Biochemist: The target is the EIIA component of an ascorbate-specific PTS system from Bacillota: MIQDVLTRDTVRVRVEAGSWEEAVRAAGDLLYRKGAVEKRYIDNMIRIVKEIGPYIVLLKGVALAHARPEHGVKEIGLSLITLKTPIPFGCEENDPVSLVFALSAVDNSSHLELISEMARIFDNEEGMKQLIECNTEDELLKIIRTVTEE

The starting design is a 91-residue minibinder: GDILADALYIFFTVVKLLLMAALRKFKRKGKSDKAKKFVKKIKKRFDKFFDKILSKFDDDDDDDDDDDDDLRILIRLYRRVRKRLDRILRR

Structure prediction before any mutation:
């Protein structure tokens, strides 16, 4: 499942962003270009962080940008960017962020396998360090494969 | 309203991910200090998120008839997740 959604088209390493909004937009653009979301979905992801706070920053250095399906999801998708320079999202305990995932889901149940595979990534501290430090998209995808196959 | 619906959706997604990661870490590593630290961080994160959402609705001073049901759902989910995490930490 995760290997079907994280591909060369939906990953980018060492992205330069000047703000958390730019980082979220960069991750969201990968979903948009793949056809998984409408552009308004990216705007909605940013709006939600402004409304409720940066609770999408799940763990130290890691954010999972997402919004509700009715906010512009067309199909299930996942993107991942790594940031060249870590960026504060406003979450004291987990800032700064180095990894930004963006998730599109069509409903609450169809993405459970994807969620399970992502949990394998978040559970693996060494894998997370490798993702942050990798220099090519091919290397990033290889790390993802290794971590989710355990 | 819309804000509470956004909060519920984010909470559900984050809870599913982090709880699955916590349970997986305990399955692999048992009661190691590393696994306990991870679960404590998740619990602290849930508490802070929950407190933030509650404070947002305390200041509105509305009758919040529609919001009462959504808030009850959020409180029940929070309590279930807390209870599960506490149980994991005791083991």
């Amino acid at each position: 499942m995760i290997q079907d959604v994280l591909t060369r088209d939906t990953v980018r390493v060492r992205v330069e962003a000047g703000s958390w909004e730019e980082a979220v937009r960069a991750a969201g653009d990968l979903l948009y270009r793949k056809g998984a979301v409408e552009k308004r979905y990216i705007d909605n992801m940013i709006r939600i962080v402004k409304e409720i706070g940066p609770y999408i920053v799940l763990l130290k250095g890691v954010a999972l940008a997402h919004a509700r399906p009715e906010h512009g999801v067309k199909e299930i998708g996942l993107s991942l960017i790594t940031l060249k320079t870590p960026i504060p999202f406003g979450c004291e305990e987990n800032d700064p962020v180095s990894l930004v995932f963006a998730l599109s889901a069509v409903d609450n149940s169809s993405h459970l396998e994807l969620i399970s595979e992502m949990a394998r990534i978040f559970d693996n501290e060494e894998g997370m360090k490798q993702l942050i430090e990798c220099n090519t998209e091919d290397e990033l995808l290889k790390i993802i494969r290794t971590v989710t196959e355990e | 309203g819309d804000i509470l619906a956004d909060a519920l959706y984010i909470f559900f997604t984050v809870v599913k991910l982090l709880l699955m990661a916590a349970l997986r870490k305990f399955k692999r590593k048992g009661k190691s200090d590393k696994a306990k630290k991870f679960v404590k961080k998740i619990k602290k994160r849930f508490d802070k998120f929950f407190d933030k959402i509650l404070s947002k609705f305390d200041d509105d001073d509305d009758d919040d008839d529609d919001d009462d049901d959504d808030l009850r759902i959020l409180i029940r989910l929070y309590r279930r997740v807390r209870k599960r995490l506490d149980r994991i930490l005791r083991r």

How does it sit?

Structural biologist: Its first helix runs from the target's I48 and R68, past H66 and L58, to F122 and D123. Its second helix covers the target's I52 and Y55. Every structure and binding effect here comes from computation, not measurement. Mutations always refer to the binder and their contact partners to the target, and the best design so far is the reference.

Biochemist: What happens with A21V, K25R, K29L and R90N?

Structural biologist: A21 rests on the target's A119, K25 meets D123 and E125, and the other two make no lasting contact. Predicted binding is improved, so all four enter the reference. V21 also reaches F122 and D123, probably filling space alanine left open, while R25 forms a salt bridge with D123.

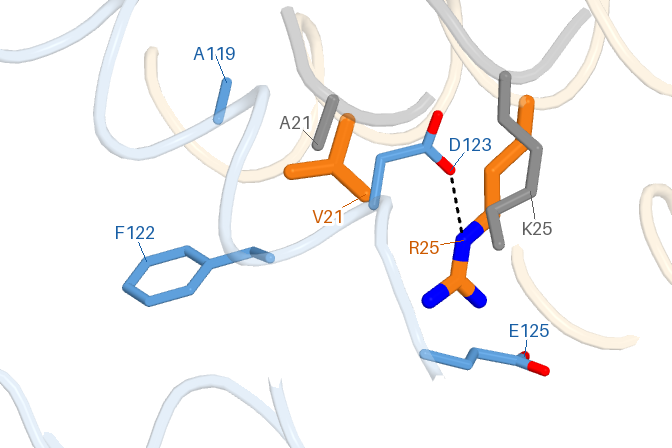
A21V and K25R near target A119, F122, D123 and E125, with old side chains gray, new ones orange and target residues blue. The close-ups each come from a single predicted structure, whose polar contacts are dashed; some don't hold up in repeat predictions, and the text doesn't count them.

Biochemist: And F12Y, T13E and F49I?

Structural biologist: F12 grazes the target's N108, T13 lies against H66, and F49 covers I52 and Y55. This variant scores below the reference. E13 adds a hydrogen bond to H111, but I49 loses I52. Partly burying a carboxylate may cost more than that bond repays.

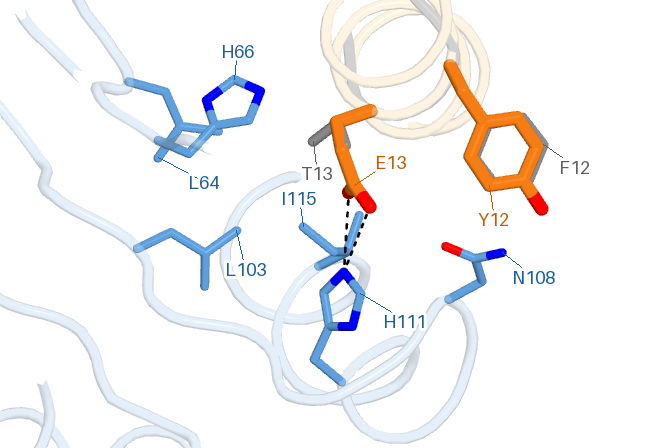
T13E and F12Y with target H66, N108 and H111.

Biochemist: What about V21L, R25N and F38L?

Structural biologist: V21 touches the target's A119, F122 and D123, R25 pairs with D123, and F38 leans on L59. Predicted binding is sharply reduced. L21 trades A119 for L59, N25 offers D123 only a hydrogen bond, and L38 loses contact. Poorer packing and the missing charge pair may both contribute.

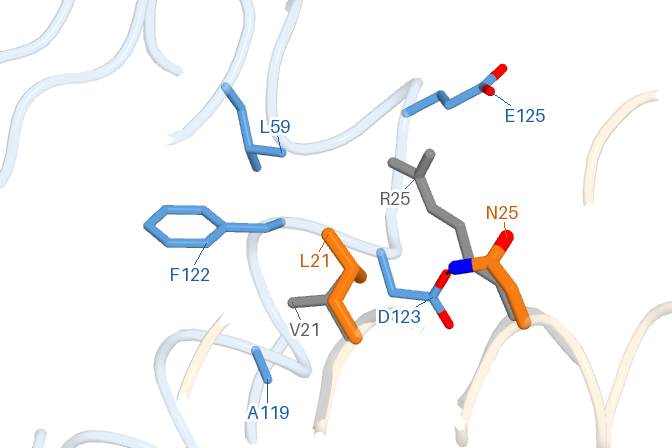
V21L and R25N with target L59, A119, F122 and D123.

Biochemist: How do I3K, D6L, R24E and I53P fare?

Structural biologist: I3 skims the target's E51 and I52, D6 pairs with R47 and R68, R24 pairs with D123, and I53 touches I52. The variant is predicted to bind more weakly. L6 and E24 still pack but lose those salt bridges, a plausible cause, and proline may disturb the second helix.

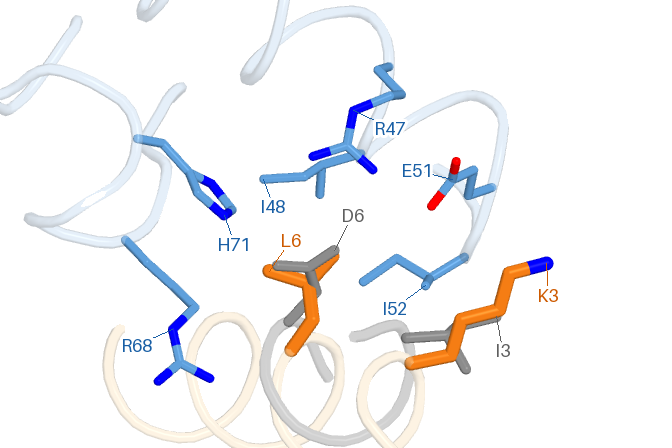
D6L and I3K with target R47, I48, E51 and R68.

Biochemist: Suppose we take I3V, A5V and R25E?

Structural biologist: I3 is peripheral, A5 touches the target's R68, and R25 bridges to D123. The result scores far below the reference. Both valines keep much the same contacts, but E25 puts a negative charge beside D123, making repulsion the likeliest explanation.

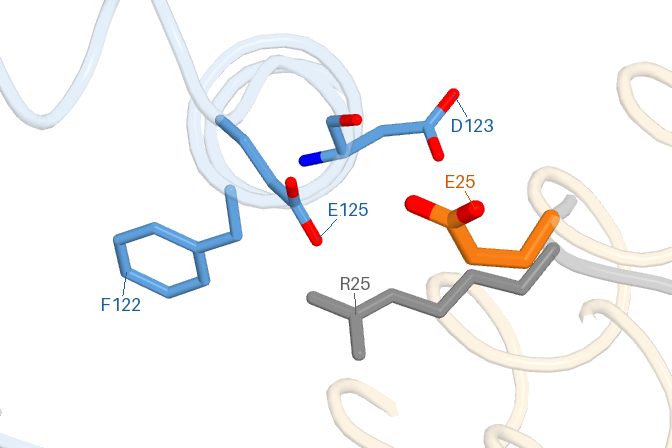
R25E with target F122, D123 and E125.

Biochemist: What do V14L, L17F, F38M and F49Q do?

Structural biologist: All four original residues meet hydrophobic target surface: V14 at L58, L17 between L58, I115 and F122, F38 at L59, and F49 at I52 and Y55. Predicted binding is greatly reduced. M38 and Q49 lose contact, and the bulkier F17 may crowd the interface, since binder V21 comes away from target F122.

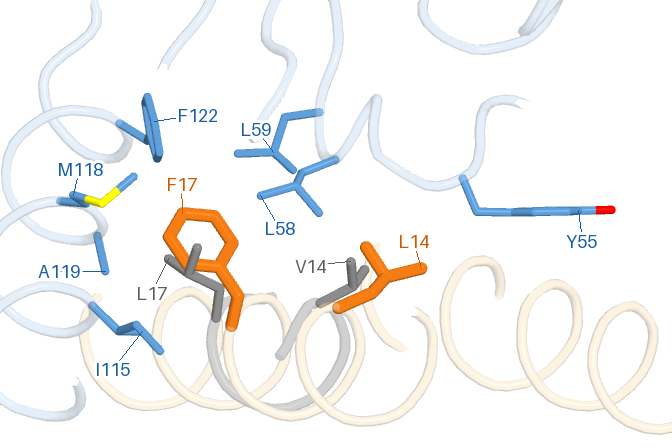
L17F and V14L with target L58, L59, I115 and F122.

Biochemist: And D6A, I10P and F49I?

Structural biologist: D6 pairs with the target's two arginines, I10 nestles among I48, I52, I56 and H66, and F49 spans I52 and Y55. This one is predicted to bind more weakly. A6 cannot form salt bridges, and P10 leaves all three isoleucines and probably strains the helix.

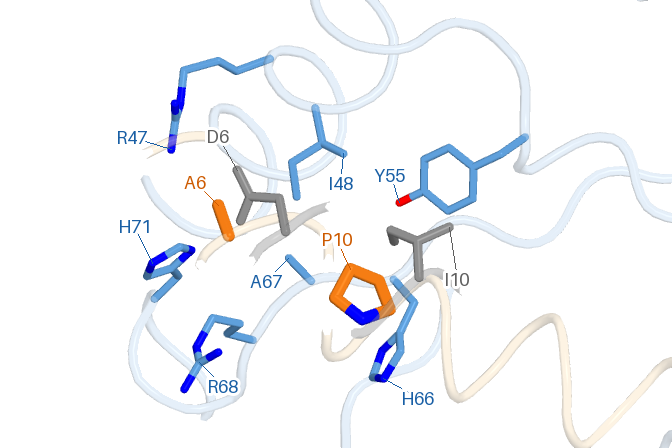
I10P and D6A with target R47, I48, H66 and R68.

Biochemist: What comes of I3N, F12Y, T13W and R45Y?

Structural biologist: I3 and F12 only brush the target, T13 touches H66, and R45 hydrogen-bonds to the backbone of P54 and V57. Predicted binding is essentially unchanged, and the reference stays. W13 spreads onto L103, A105, H111 and I115, and Y45 still bonds to target backbone. Binder K16 loses contacts, perhaps offsetting the gains.

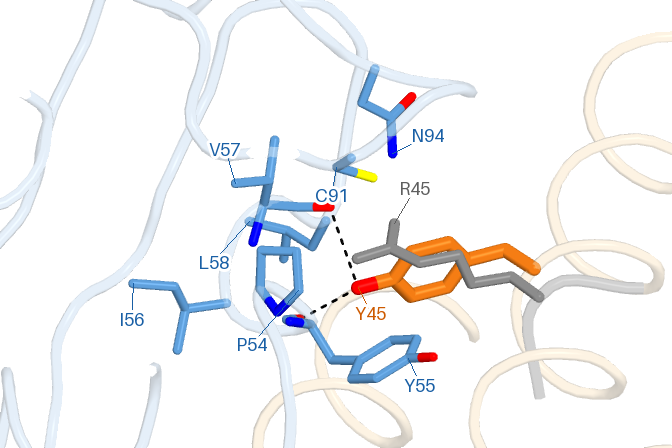
R45Y with target P54, Y55 and V57.

Biochemist: How about R25N, K52Y and K56N?

Structural biologist: R25 pairs with the target's D123, K52 lies on Y55, and K56 bonds to the E51 backbone. The variant scores below the reference. Y52 gains contact with I52, but both asparagines largely disengage, suggesting that long, basic side chains suit those acidic spots.

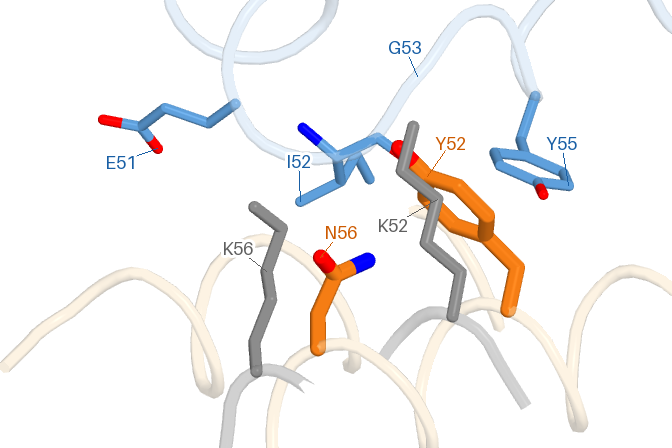
K52Y and K56N with target E51, I52 and Y55.

Biochemist: And D6Q, I10A and K16Y?

Structural biologist: D6 holds the target's R47 and R68, I10 sits against its isoleucines, and K16 touches N108, L112 and I115. Predicted binding is reduced. Q6 loses the salt bridges, Y16 loses N108, and A10 touches only Y55, probably leaving a hydrophobic hollow underfilled.

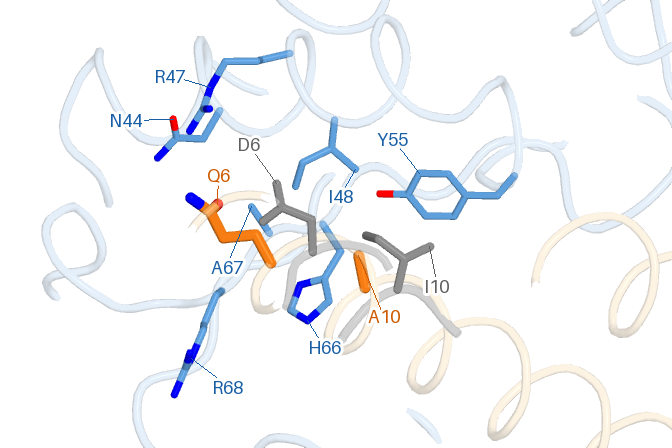
D6Q and I10A with target R47, I48, Y55 and R68.

Biochemist: What about Y9F, R24S and K56E?

Structural biologist: Y9 lies along the target's H66 to P69, R24 pairs with D123, and K56 bonds to the E51 backbone. Weaker binding is predicted. F9 keeps the same partners, so suspicion falls on S24, which gives up the salt bridge, and E56, which loses contact.

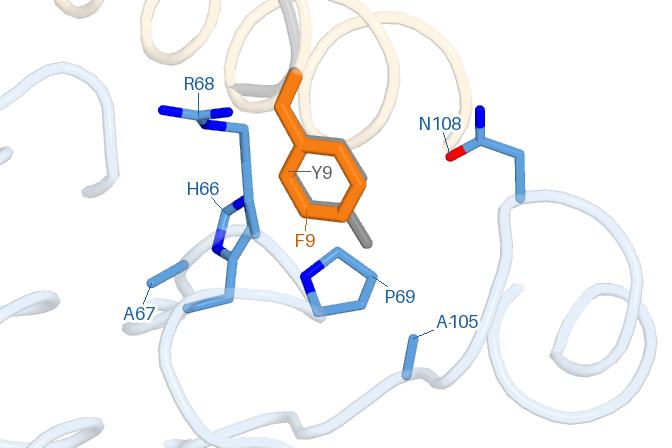
Y9F with target H66, A67, R68 and P69.

Biochemist: Where do I3Q, F12M, L17V and M20R lead?

Structural biologist: I3 and F12 are marginal, L17 contacts the target's L58, I115, M118, A119 and F122, and M20 lies over I115, S116 and A119. This variant scores above the reference and replaces it. V17 keeps L58, I115 and F122, Q3 settles on E51, and R20 hydrogen-bonds to S116. That bond or an easier fit at 17 may help, though neither is isolated.

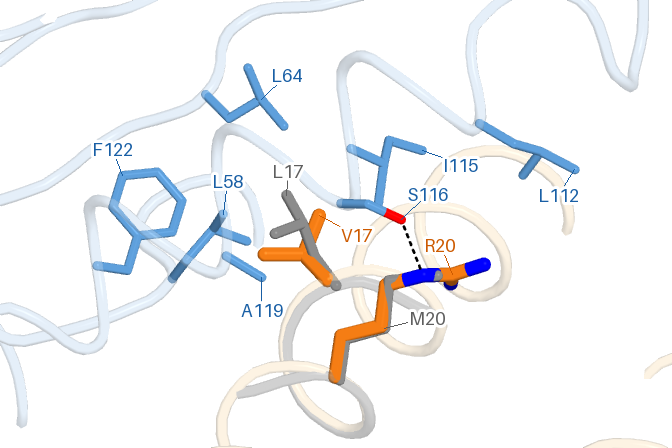
L17V and M20R with target L58, I115, S116 and F122.

Biochemist: And A5I, D6Q, V17E and F49Y?

Structural biologist: A5 and D6 meet the target's R68, V17 sits among L58, I115 and F122, and F49 covers I52 and Y55. Predicted binding is drastically reduced. The placement is too uncertain to read contacts from, but burying glutamate in the hydrophobic site at 17 is a plausible cause.

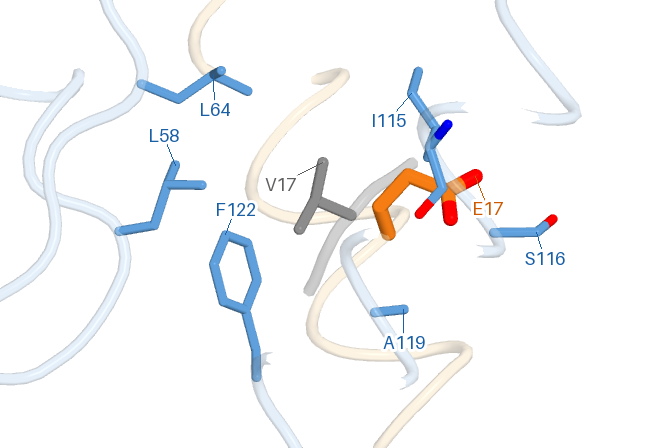
V17E, laid onto the earlier design's pose, with target L58, I115 and F122.

Biochemist: What follows from Y9E, V14E, R45I and F49H?

Structural biologist: Y9 lines the target's H66 to P69, V14 touches L58, R45 bonds to the P54 and V57 backbone, and F49 covers I52 and Y55. The variant scores about level with the reference, which stays. Both glutamates still pack, while I45 and H49 lose contact. Binder I10 and F11 pick up target Y55, perhaps compensating, but the contacts don't fully explain this tolerance.

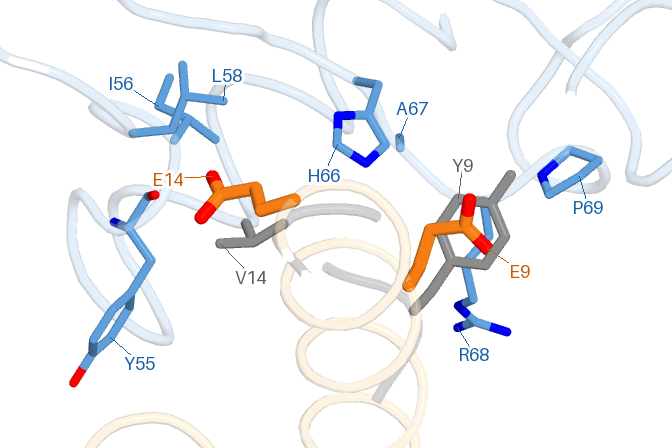
Y9E and V14E with target L58, H66 and R68.

Biochemist: And A7M, R20K, V21I and F49M?

Structural biologist: A7 and F49 touch the target's I52, R20 bonds to S116, and V21 rests on A119 and F122. Predicted binding is much the same, so none is kept. K20 preserves the hydrogen bond, and I21 adds L59 while retaining A119, which the earlier leucine lost. These seem workable substitutes.

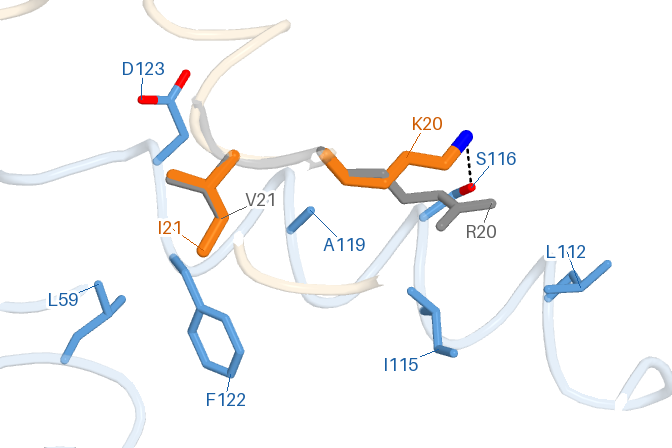
V21I and R20K with target L59, S116, A119 and F122.

Biochemist: What happens with D2I, K16E and I75L?

Structural biologist: D2 pairs with the target's R68, K16 lies on L112 and I115, and I75 has no stable partner. The variant is predicted to bind more tightly and becomes the reference. I2 settles against R47, I48 and E51, while E16 keeps the lysine's partners. Binder Q3 now bonds to R68, and D6 exchanges R47 for H71. This rearranged helix tip may explain the gain.

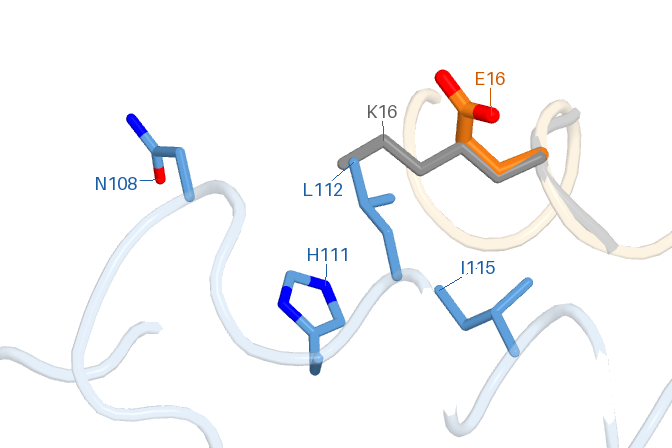
K16E with target L112 and I115.

Biochemist: How do D6E, R24Y, R25K and R45N do?

Structural biologist: D6 meets the target's I48, R68 and H71, R24 and R25 pair with D123, and R45 reaches Y55, V57 and E93. Predicted binding is reduced. E6 switches its salt bridge to R47 and K25 keeps its own, but Y24 and N45 lose theirs, which may account for the drop.

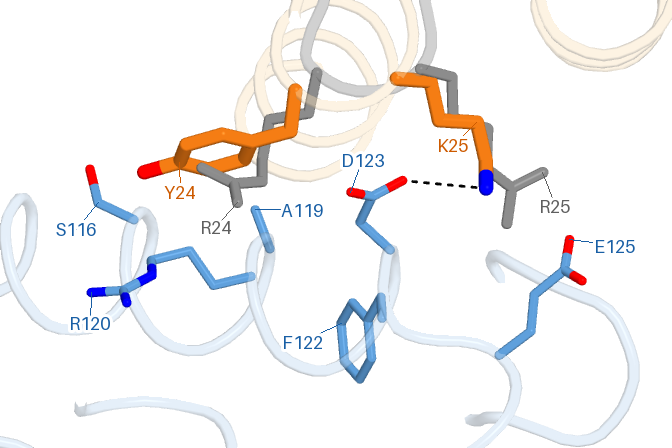
R24Y and R25K with target A119, R120 and D123.

Biochemist: And G1A, T13H, V17S and R20Y?

Structural biologist: G1 hardly reaches the target, T13 touches H66, V17 contacts L58, I115 and F122, and R20 bonds to S116. This scores far below the reference. H13 gains H111, but Y20 loses the hydrogen bond and S17 retains only L58, probably being too small and polar for the site.

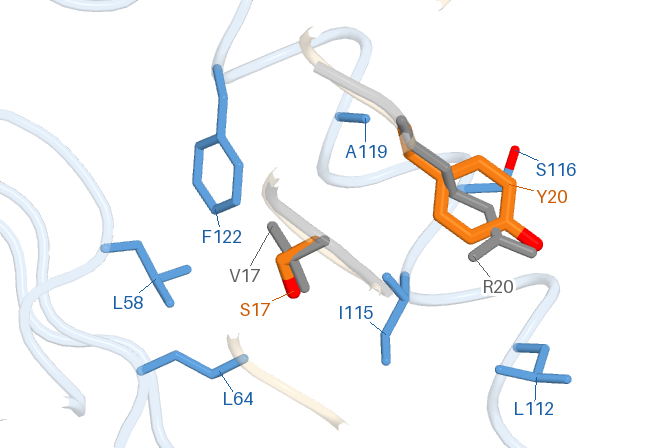
R20Y and V17S with target L58, I115, S116 and F122.

Biochemist: Which design comes out best overall?

Structural biologist: The one combining A21V, K25R, K29L and R90N with I3Q, F12M, L17V and M20R, then D2I, K16E and I75L. It scores far above the start, with a confidently predicted interface: GIQLADALYIFMTVVEVLLRVALRRFKRLGKSDKAKKFVKKIKKRFDKFFDKILSKFDDDDDDDDDDDDDLRILLRLYRRVRKRLDRILNR

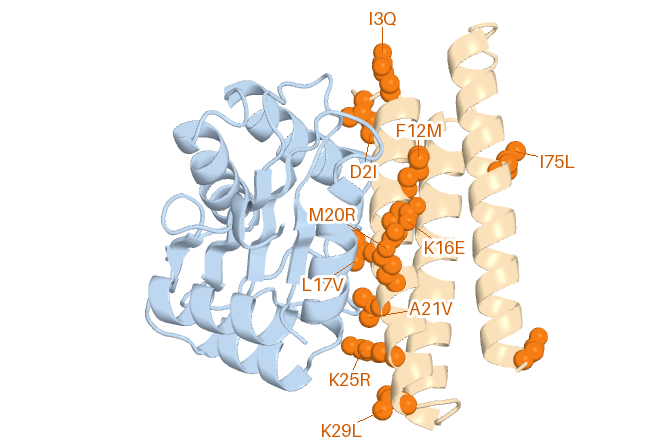
The final complex, target pale blue and binder pale orange, with side chains that differ from the start as orange spheres.

Biochemist: So what does this target want from a binder?

Structural biologist: Mutations came in groups, so individual roles are inferred. The predictions favor modest, branched hydrophobic residues along the first helix: isoleucine at 10 against target I48 and H66, valine at 17 among L58, I115 and F122, and valine or isoleucine at 21 over A119. Binder F38 on target L59 also looks worth keeping.

Around that core, they favor arginines at binder positions 24 and 25 facing target D123, aspartate at 6 facing R68, lysine at 56 near E51, and arginine or lysine at 20 bonding to S116. Isoleucine at 2 appears to suit the patch around target I48. Binder positions 9, 45 and 49 look more forgiving.

They argue against acids facing target D123, prolines within the binder's helices, shrinking position 10, and aromatic, charged or small polar side chains at 17.